The starting design is a 71-residue minibinder that lays two helices across a β-sheet of its target, Cu-Zn superoxide dismutase from Saccharomycetaceae. The structures and effects on binding described here are computed, so they are plausible estimates rather than measurements.

Target sequence: MVSAVAYLNGTYNVSGIVHLTQYTEDSPTNITWYLEGNTPNALRGFHIHEFGNTSNHCMAAGGHYNPFKMNHGAPNATVRHVGDLGNVQTDSYGIAEGFILDDEIKLFGANSVLGRTLVIHSGTDDLGLGNNPESLINGNSGPRAACGIINIL

Starting design: DIASLLMQIKFVEKILKRMAKRKGGKSKSKSFRKILKEILKILKKELKKAKKKEKKKDGKDHDWRRRRRAA

Predicted starting complex, target first:
Amino acid sequence: MVSAVAYLNGTYNVSGIVHLTQYTEDSPTNITWYLEGNTPNALRGFHIHEFGNTSNHCMAAGGHYNPFKMNHGAPNATVRHVGDLGNVQTDSYGIAEGFILDDEIKLFGANSVLGRTLVIHSGTDDLGLGNNPESLINGNSGPRAACGIINIL
Amino acid sequence: DIASLLMQIKFVEKILKRMAKRKGGKSKSKSFRKILKEILKILKKELKKAKKKEKKKDGKDHDWRRRRRAA
């Protein structure tokens, strides 16, 4: 079993912690989050980005982690980036709590997400269903509200 | 390193404090607080290891100085 943690912060008042566990390379990865300070009652884009660099308002993290050169999609779509975790739901206090079991995210092997950057956005991910080219790249998710490097535990 | 571990511990403790003050905490918050407490255990264990490693390095530095003799 591999465990990892990311501590998210940024220039927006968004912050929190994401915990990742994977028992074996063939097991789904459990990604569990507590994030606060975002817009109440909203959906906010949530992705793993390629580079482990949080500088320049999280922009140094690069694009979504996409080792297989696919278009952006929903986490349950056949066509998606490896880093495509869709949206998190904020409550009436601007807090997002939840988890996902994901088959594409790995903590083992050459395509491991260890050392890469988790990003939460200030906009809603359209899940690749928008009517513009950016939909297939970043889901029109808007600015990067907070980010953190995925560190092994 | 010790500085990084201290920063991580402080961040986890800050979030735990905010979660404890949160009005209307739900079952999800209780489950994640358990996860954060386990993370703190790991981080504090690693901090102890890092401090022992630094103390051992300091002891070697003192022994090295004592080996220098005035002629």

On the binder's first helix, Q8, F11 and V12 gather around target Y7, while I15 and M19 extend the nonpolar contact across target I17 and Y34. The second helix sets F32 against target I17, T32, W33 and Y34, with binder I35, L36 and I39 following along the same face. Polar contacts border this patch: binder R18 pairs with target E36, the binder's loop residue R22 with target D91 and E97, and binder S29 forms hydrogen bonds to E97.

## Trial 1: I15N

With I15N in the first helix, the design is expected to be a weaker binder. Isoleucine spans target I17 and Y34, whereas asparagine touches only I17, and binder S29 also loses a hydrogen bond to target E97. A polar amide probably makes a poor cover for this nonpolar surface. The starting design remains the current lead.

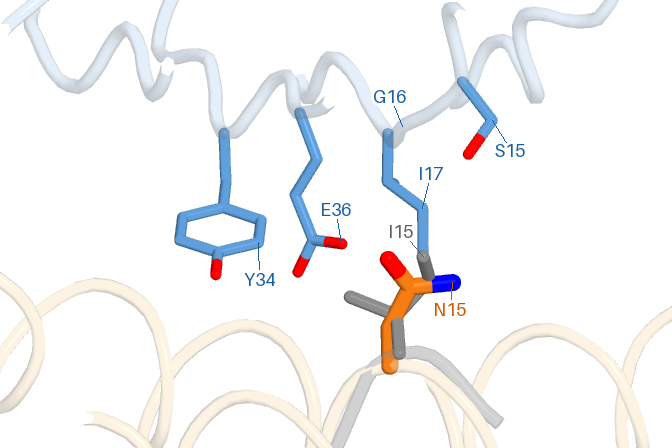
I15N near target S15, G16, I17, Y34 and E36, with the old side chain gray, the new one orange and target residues blue. Only one of the repeated predictions is pictured each time, with dashes for its possible hydrogen bonds; the text counts only contacts that most of the models share.

## Trial 2: L43F

L43F, in the second helix, is expected to give a much weaker binder and is dropped. Leucine only grazes target Y7, while phenylalanine rests against both Y7 and L153. The added contact does not explain the loss, although a rigid ring may be hard to accommodate here.

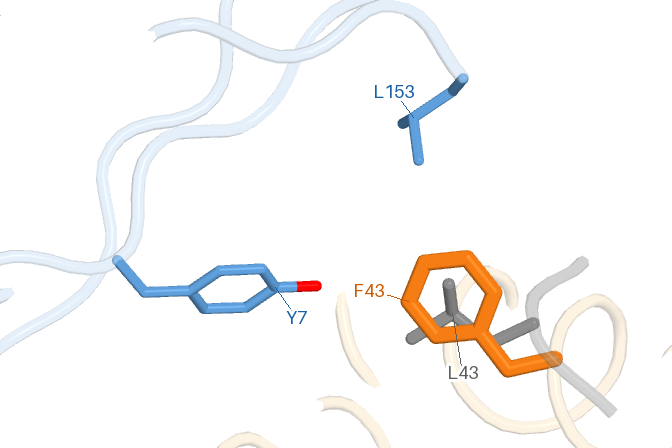
L43F beside target Y7 and L153.

## Trial 3: S29R

The S29R variant is expected to be a stronger binder and becomes the current lead. Serine's hydrogen bonds from the second helix to target E97 give way to a salt bridge. Binder R22 loses its own bridge to E97, and binder I39 gains contact with target V5. A long, positively charged side chain seems to suit the glutamate better than a short hydroxyl does.

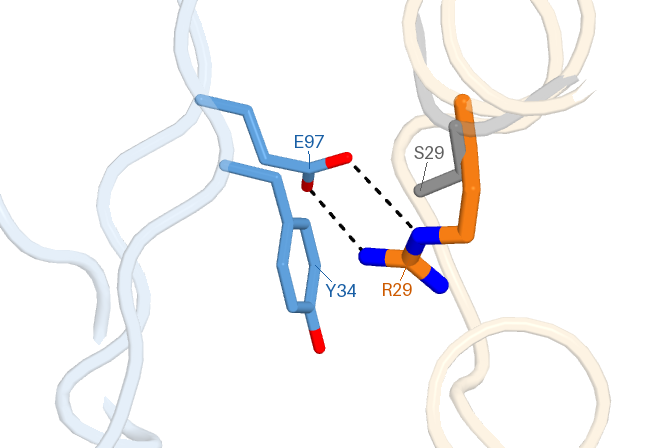
S29R with target Y34 and E97.

## Trial 4: I39R

A much weaker binder is expected from I39R, so isoleucine stays. From the second helix it contacts target V5 and L153, both of which arginine abandons for Y7. The first helix is affected too, as Q8 loses target Y7 and V12 loses target I17. The aliphatic patch probably favors a compact hydrophobic partner over a long, charged one.

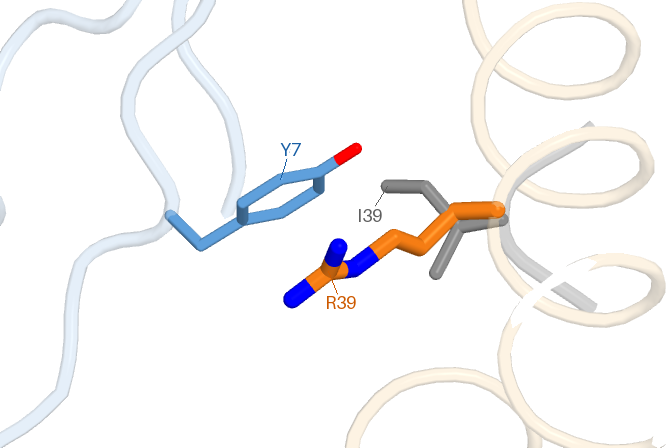
I39R near target Y7, with the old binder overlaid on the new pose.

## Trial 5: R22K

The loop mutation R22K leaves expected binding about the same and is not retained. In the current lead, arginine lies against target I95 and bridges to target E36. Lysine keeps only the I95 contact, while binder R18 gains a hydrogen bond to target S15 and binder R29 meets target Y34. The lost bridge may be dispensable, or these gains may offset it.

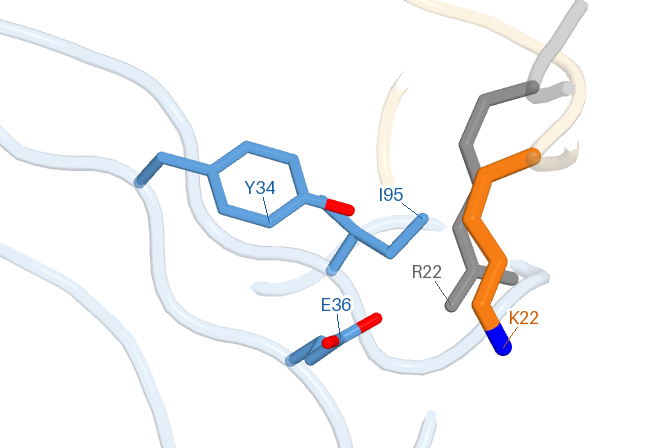
R22K among target Y34, E36 and I95.

## Trial 6: F11M

F11M, in the first helix, is expected to make a stronger binder, and it joins S29R in the current lead. Methionine touches the same target residues as phenylalanine: Y7, G16 and I17. The differences lie elsewhere, with binder K14 gaining a salt bridge to target E36, binder I15 reaching target G16 and binder R22 settling against target E97. Binder Q8 loses its hydrogen bond to target Y7, and binder F32 its contact with target I17. The flexible thioether may let the helix seat more comfortably.

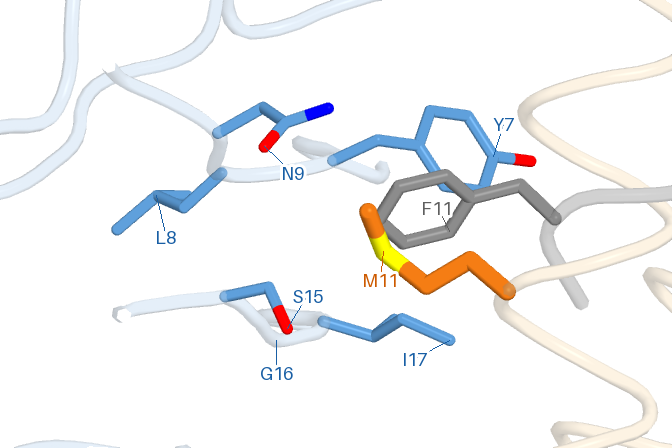
F11M with target Y7, L8, N9, S15, G16 and I17.

## Trial 7: R69A

The design with R69A is expected to bind about as well as the current lead, which is kept. This position lies at the far end of the second helix, where neither arginine nor alanine makes lasting contact with the target.

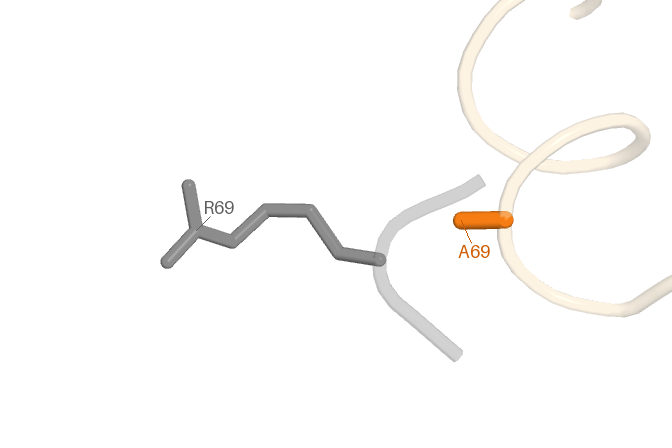
R69A, with the old binder overlaid on the new pose and no target residue close enough to draw.

## Trial 8: R29K

R29K is expected to yield a weaker binder, and arginine is retained. Lysine preserves the charge but only brushes target E97, where arginine forms a salt bridge. Binder R22 also stops resting against E97. Since serine fares worse than arginine too, the reach and broad hydrogen-bonding edge of the guanidinium group probably matter alongside its charge.

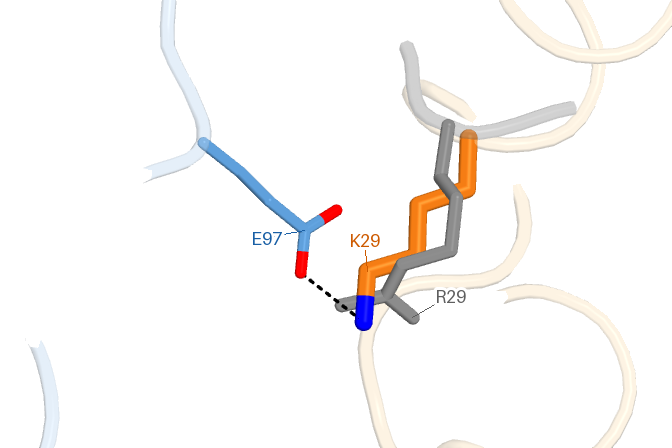
R29K opposite target E97.

## Trial 9: V12T

Little change in binding is expected from V12T, which is not carried forward. Valine in the first helix touches target Y7 and I17. Threonine, similar in shape, keeps I17 and forms a hydrogen bond to Y7, while binder M11 loses contact with target I17. The new bond may just repay the cost of taking a hydroxyl out of water.

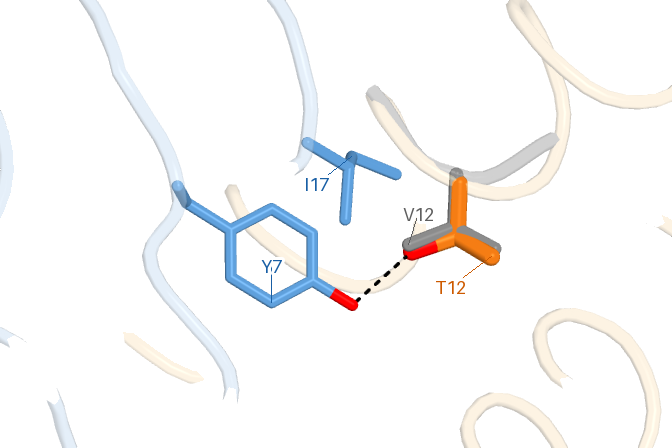
V12T beside target Y7 and I17.

## Trial 10: I15Y

I15Y is expected to produce a much weaker binder and is set aside. Tyrosine keeps isoleucine's contacts with target G16, I17 and Y34, adds E36, and forms hydrogen bonds to target S15 and the G16 backbone. However, binder M11 loses target G16 and I17, and binder V12 also loses I17. The large ring seems to gain its contacts at its neighbors' expense. Together with I15N, this suggests a site for a medium-sized hydrophobic residue.

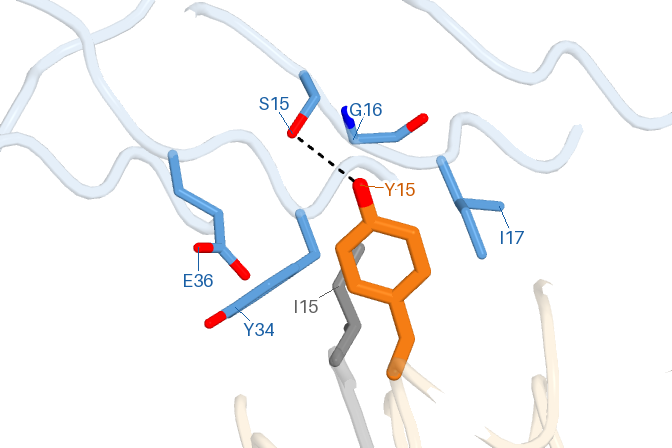
I15Y among target S15, G16, I17, Y34 and E36.

## Trial 11: M19V

With M19V in the first helix, a much weaker binder is expected, and the current lead stands. Both side chains touch target Y34, but with valine, binder F32 loses target H19 and W33, and binder R22 no longer lies against target E97. A short, branched residue may be unable to reach Y34 without disturbing the surrounding fit.

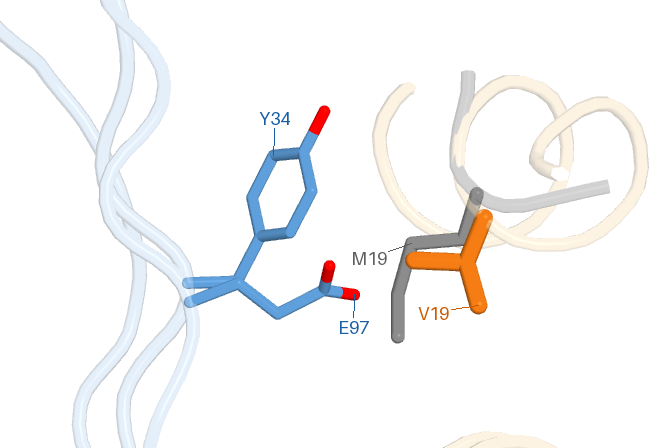
M19V near target Y34 and E97.

## Trial 12: F32V

The F32V design is expected to be a weaker binder and is not kept. Phenylalanine reaches from the second helix across target H19, T32, W33 and Y34. Valine retains only T32 of these and meets target E97 and G98 instead. Binder M11 and V12 both lose target I17, which suggests that the ring also helps position the other helix.

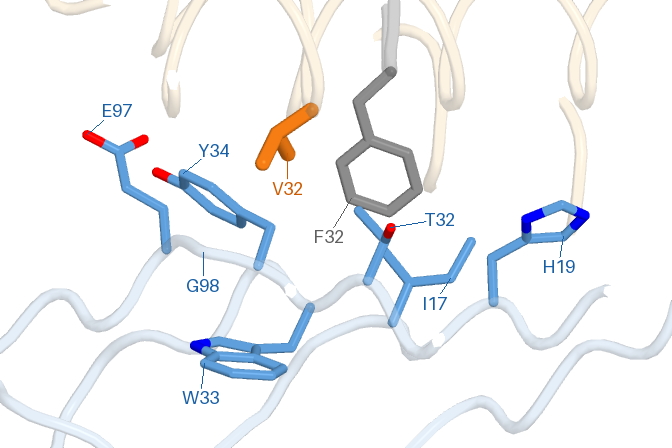
F32V with target I17, H19, T32, W33, Y34, E97 and G98.

## Trial 13: F32L

F32L is expected to make the design a much weaker binder, so phenylalanine stays. Leucine touches target T32 but gives up H19, W33 and Y34, and binder R22 loses its packing against target E97. Hydrophobicity alone appears insufficient here, probably because a flat ring covers the sheet more broadly than a forked aliphatic chain.

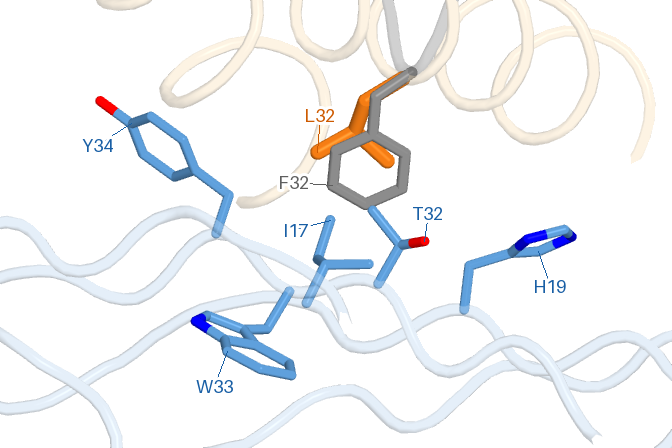
F32L against target I17, H19, T32, W33 and Y34.

## Trial 14: F32S

For F32S, the expectation is a much weaker binder, and the mutation is discarded. Of the ring's target partners, serine keeps only Y34, adding a hydrogen bond to E97. The binder shifts on the sheet, and its M11 and V12 lose target I17. New salt bridges from binder R22 and R29 to target E36 and D91, respectively, apparently cannot replace the lost nonpolar contact.

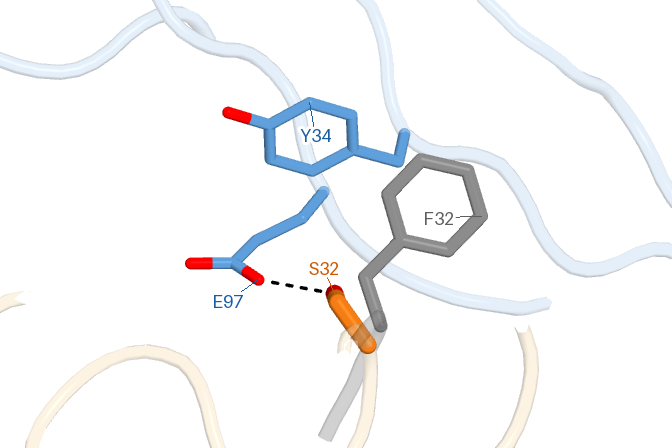
F32S near target Y34 and E97, with the old binder overlaid on the new pose.

## Trial 15: A3R

A3R is expected to make the binder neither stronger nor weaker, and alanine is kept. Neither residue engages the target consistently from the beginning of the first helix, so the added charge has no evident partner.

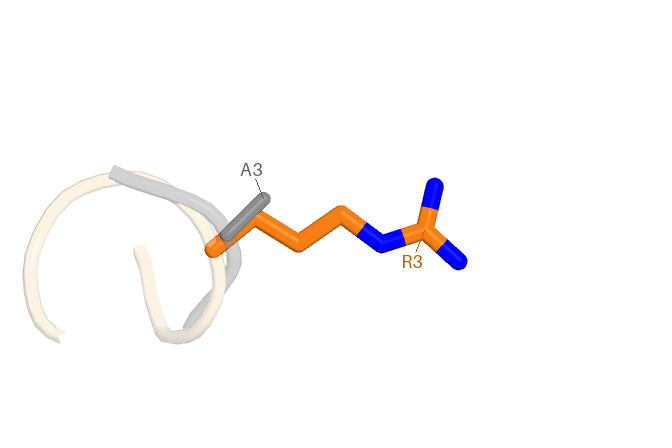
A3R, with no target residue near enough to be shown.

## Trial 16: L43K

The L43K variant is expected to be a comparable binder and does not replace the current lead. Leucine now rests on target Y7, which lysine only skims, and binder I39 loses target V5 in the variant. Close contact from position 43 thus seems to add little. A flexible, charged chain is tolerated where phenylalanine, tried in the starting design, is costly.

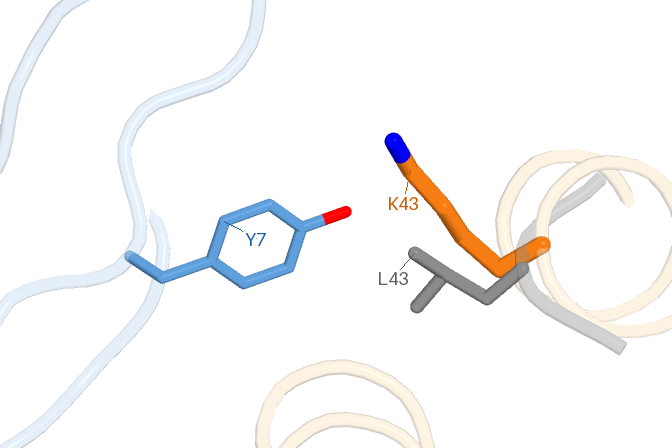
L43K beside target Y7.

## Trial 17: F32I

A weaker binder is expected with F32I, leaving the current lead unchanged. Isoleucine contacts target T32 and E97 but not H19, W33 or Y34, and binder M11 and V12 again lose target I17. Like the other replacements here, it probably covers too little of the sheet. The contacts do not clearly explain why valine and isoleucine cost less than leucine.

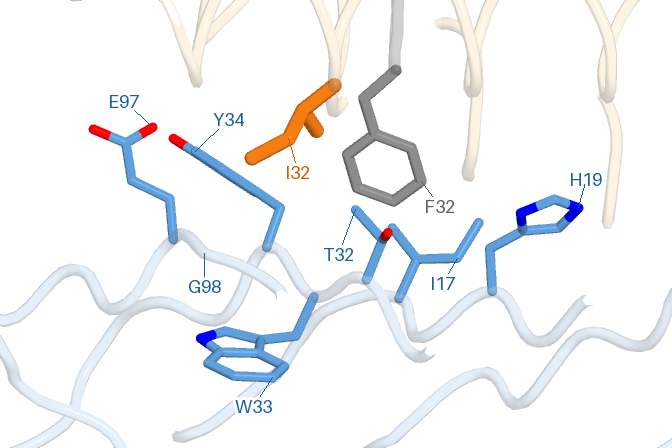
F32I with target I17, H19, T32, W33, Y34, E97 and G98.

## What this target wants from a binder

The best design overall carries F11M/S29R. It is expected to be a stronger binder than the starting design, and its interface is predicted with confidence.

Final design: DIASLLMQIKMVEKILKRMAKRKGGKSKRKSFRKILKEILKILKKELKKAKKKEKKKDGKDHDWRRRRRAA

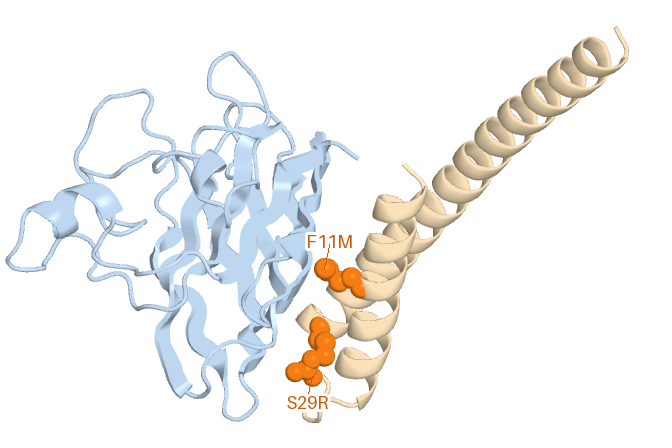
The final complex, with the target pale blue, the binder pale orange and the F11M/S29R side chains as orange spheres.

The predictions favor a closely fitted nonpolar face over the target's sheet. On the binder, that means phenylalanine at 32 to span target H19, T32, W33 and Y34, isoleucine at 15 over target I17 and Y34, and the length of methionine at 19 beside Y34. Flexible methionine is preferred to phenylalanine at binder position 11, and isoleucine to arginine at 39, facing target V5 and L153.

At the acidic border, they favor arginine at binder position 29, paired with target E97, over either serine or lysine. There is more latitude elsewhere in the binder: threonine is tolerated at 12, lysine at 22 and 43, and the mutations tried at 3 and 69 make little difference.

The changes predicted to weaken binding most are a bulky ring at binder position 15 or 43, arginine at 39, valine at 19, and leucine or serine at 32. Extra contacts at one position are a poor guide on their own, since a side chain can gain them while its neighbors lose their hold on the sheet.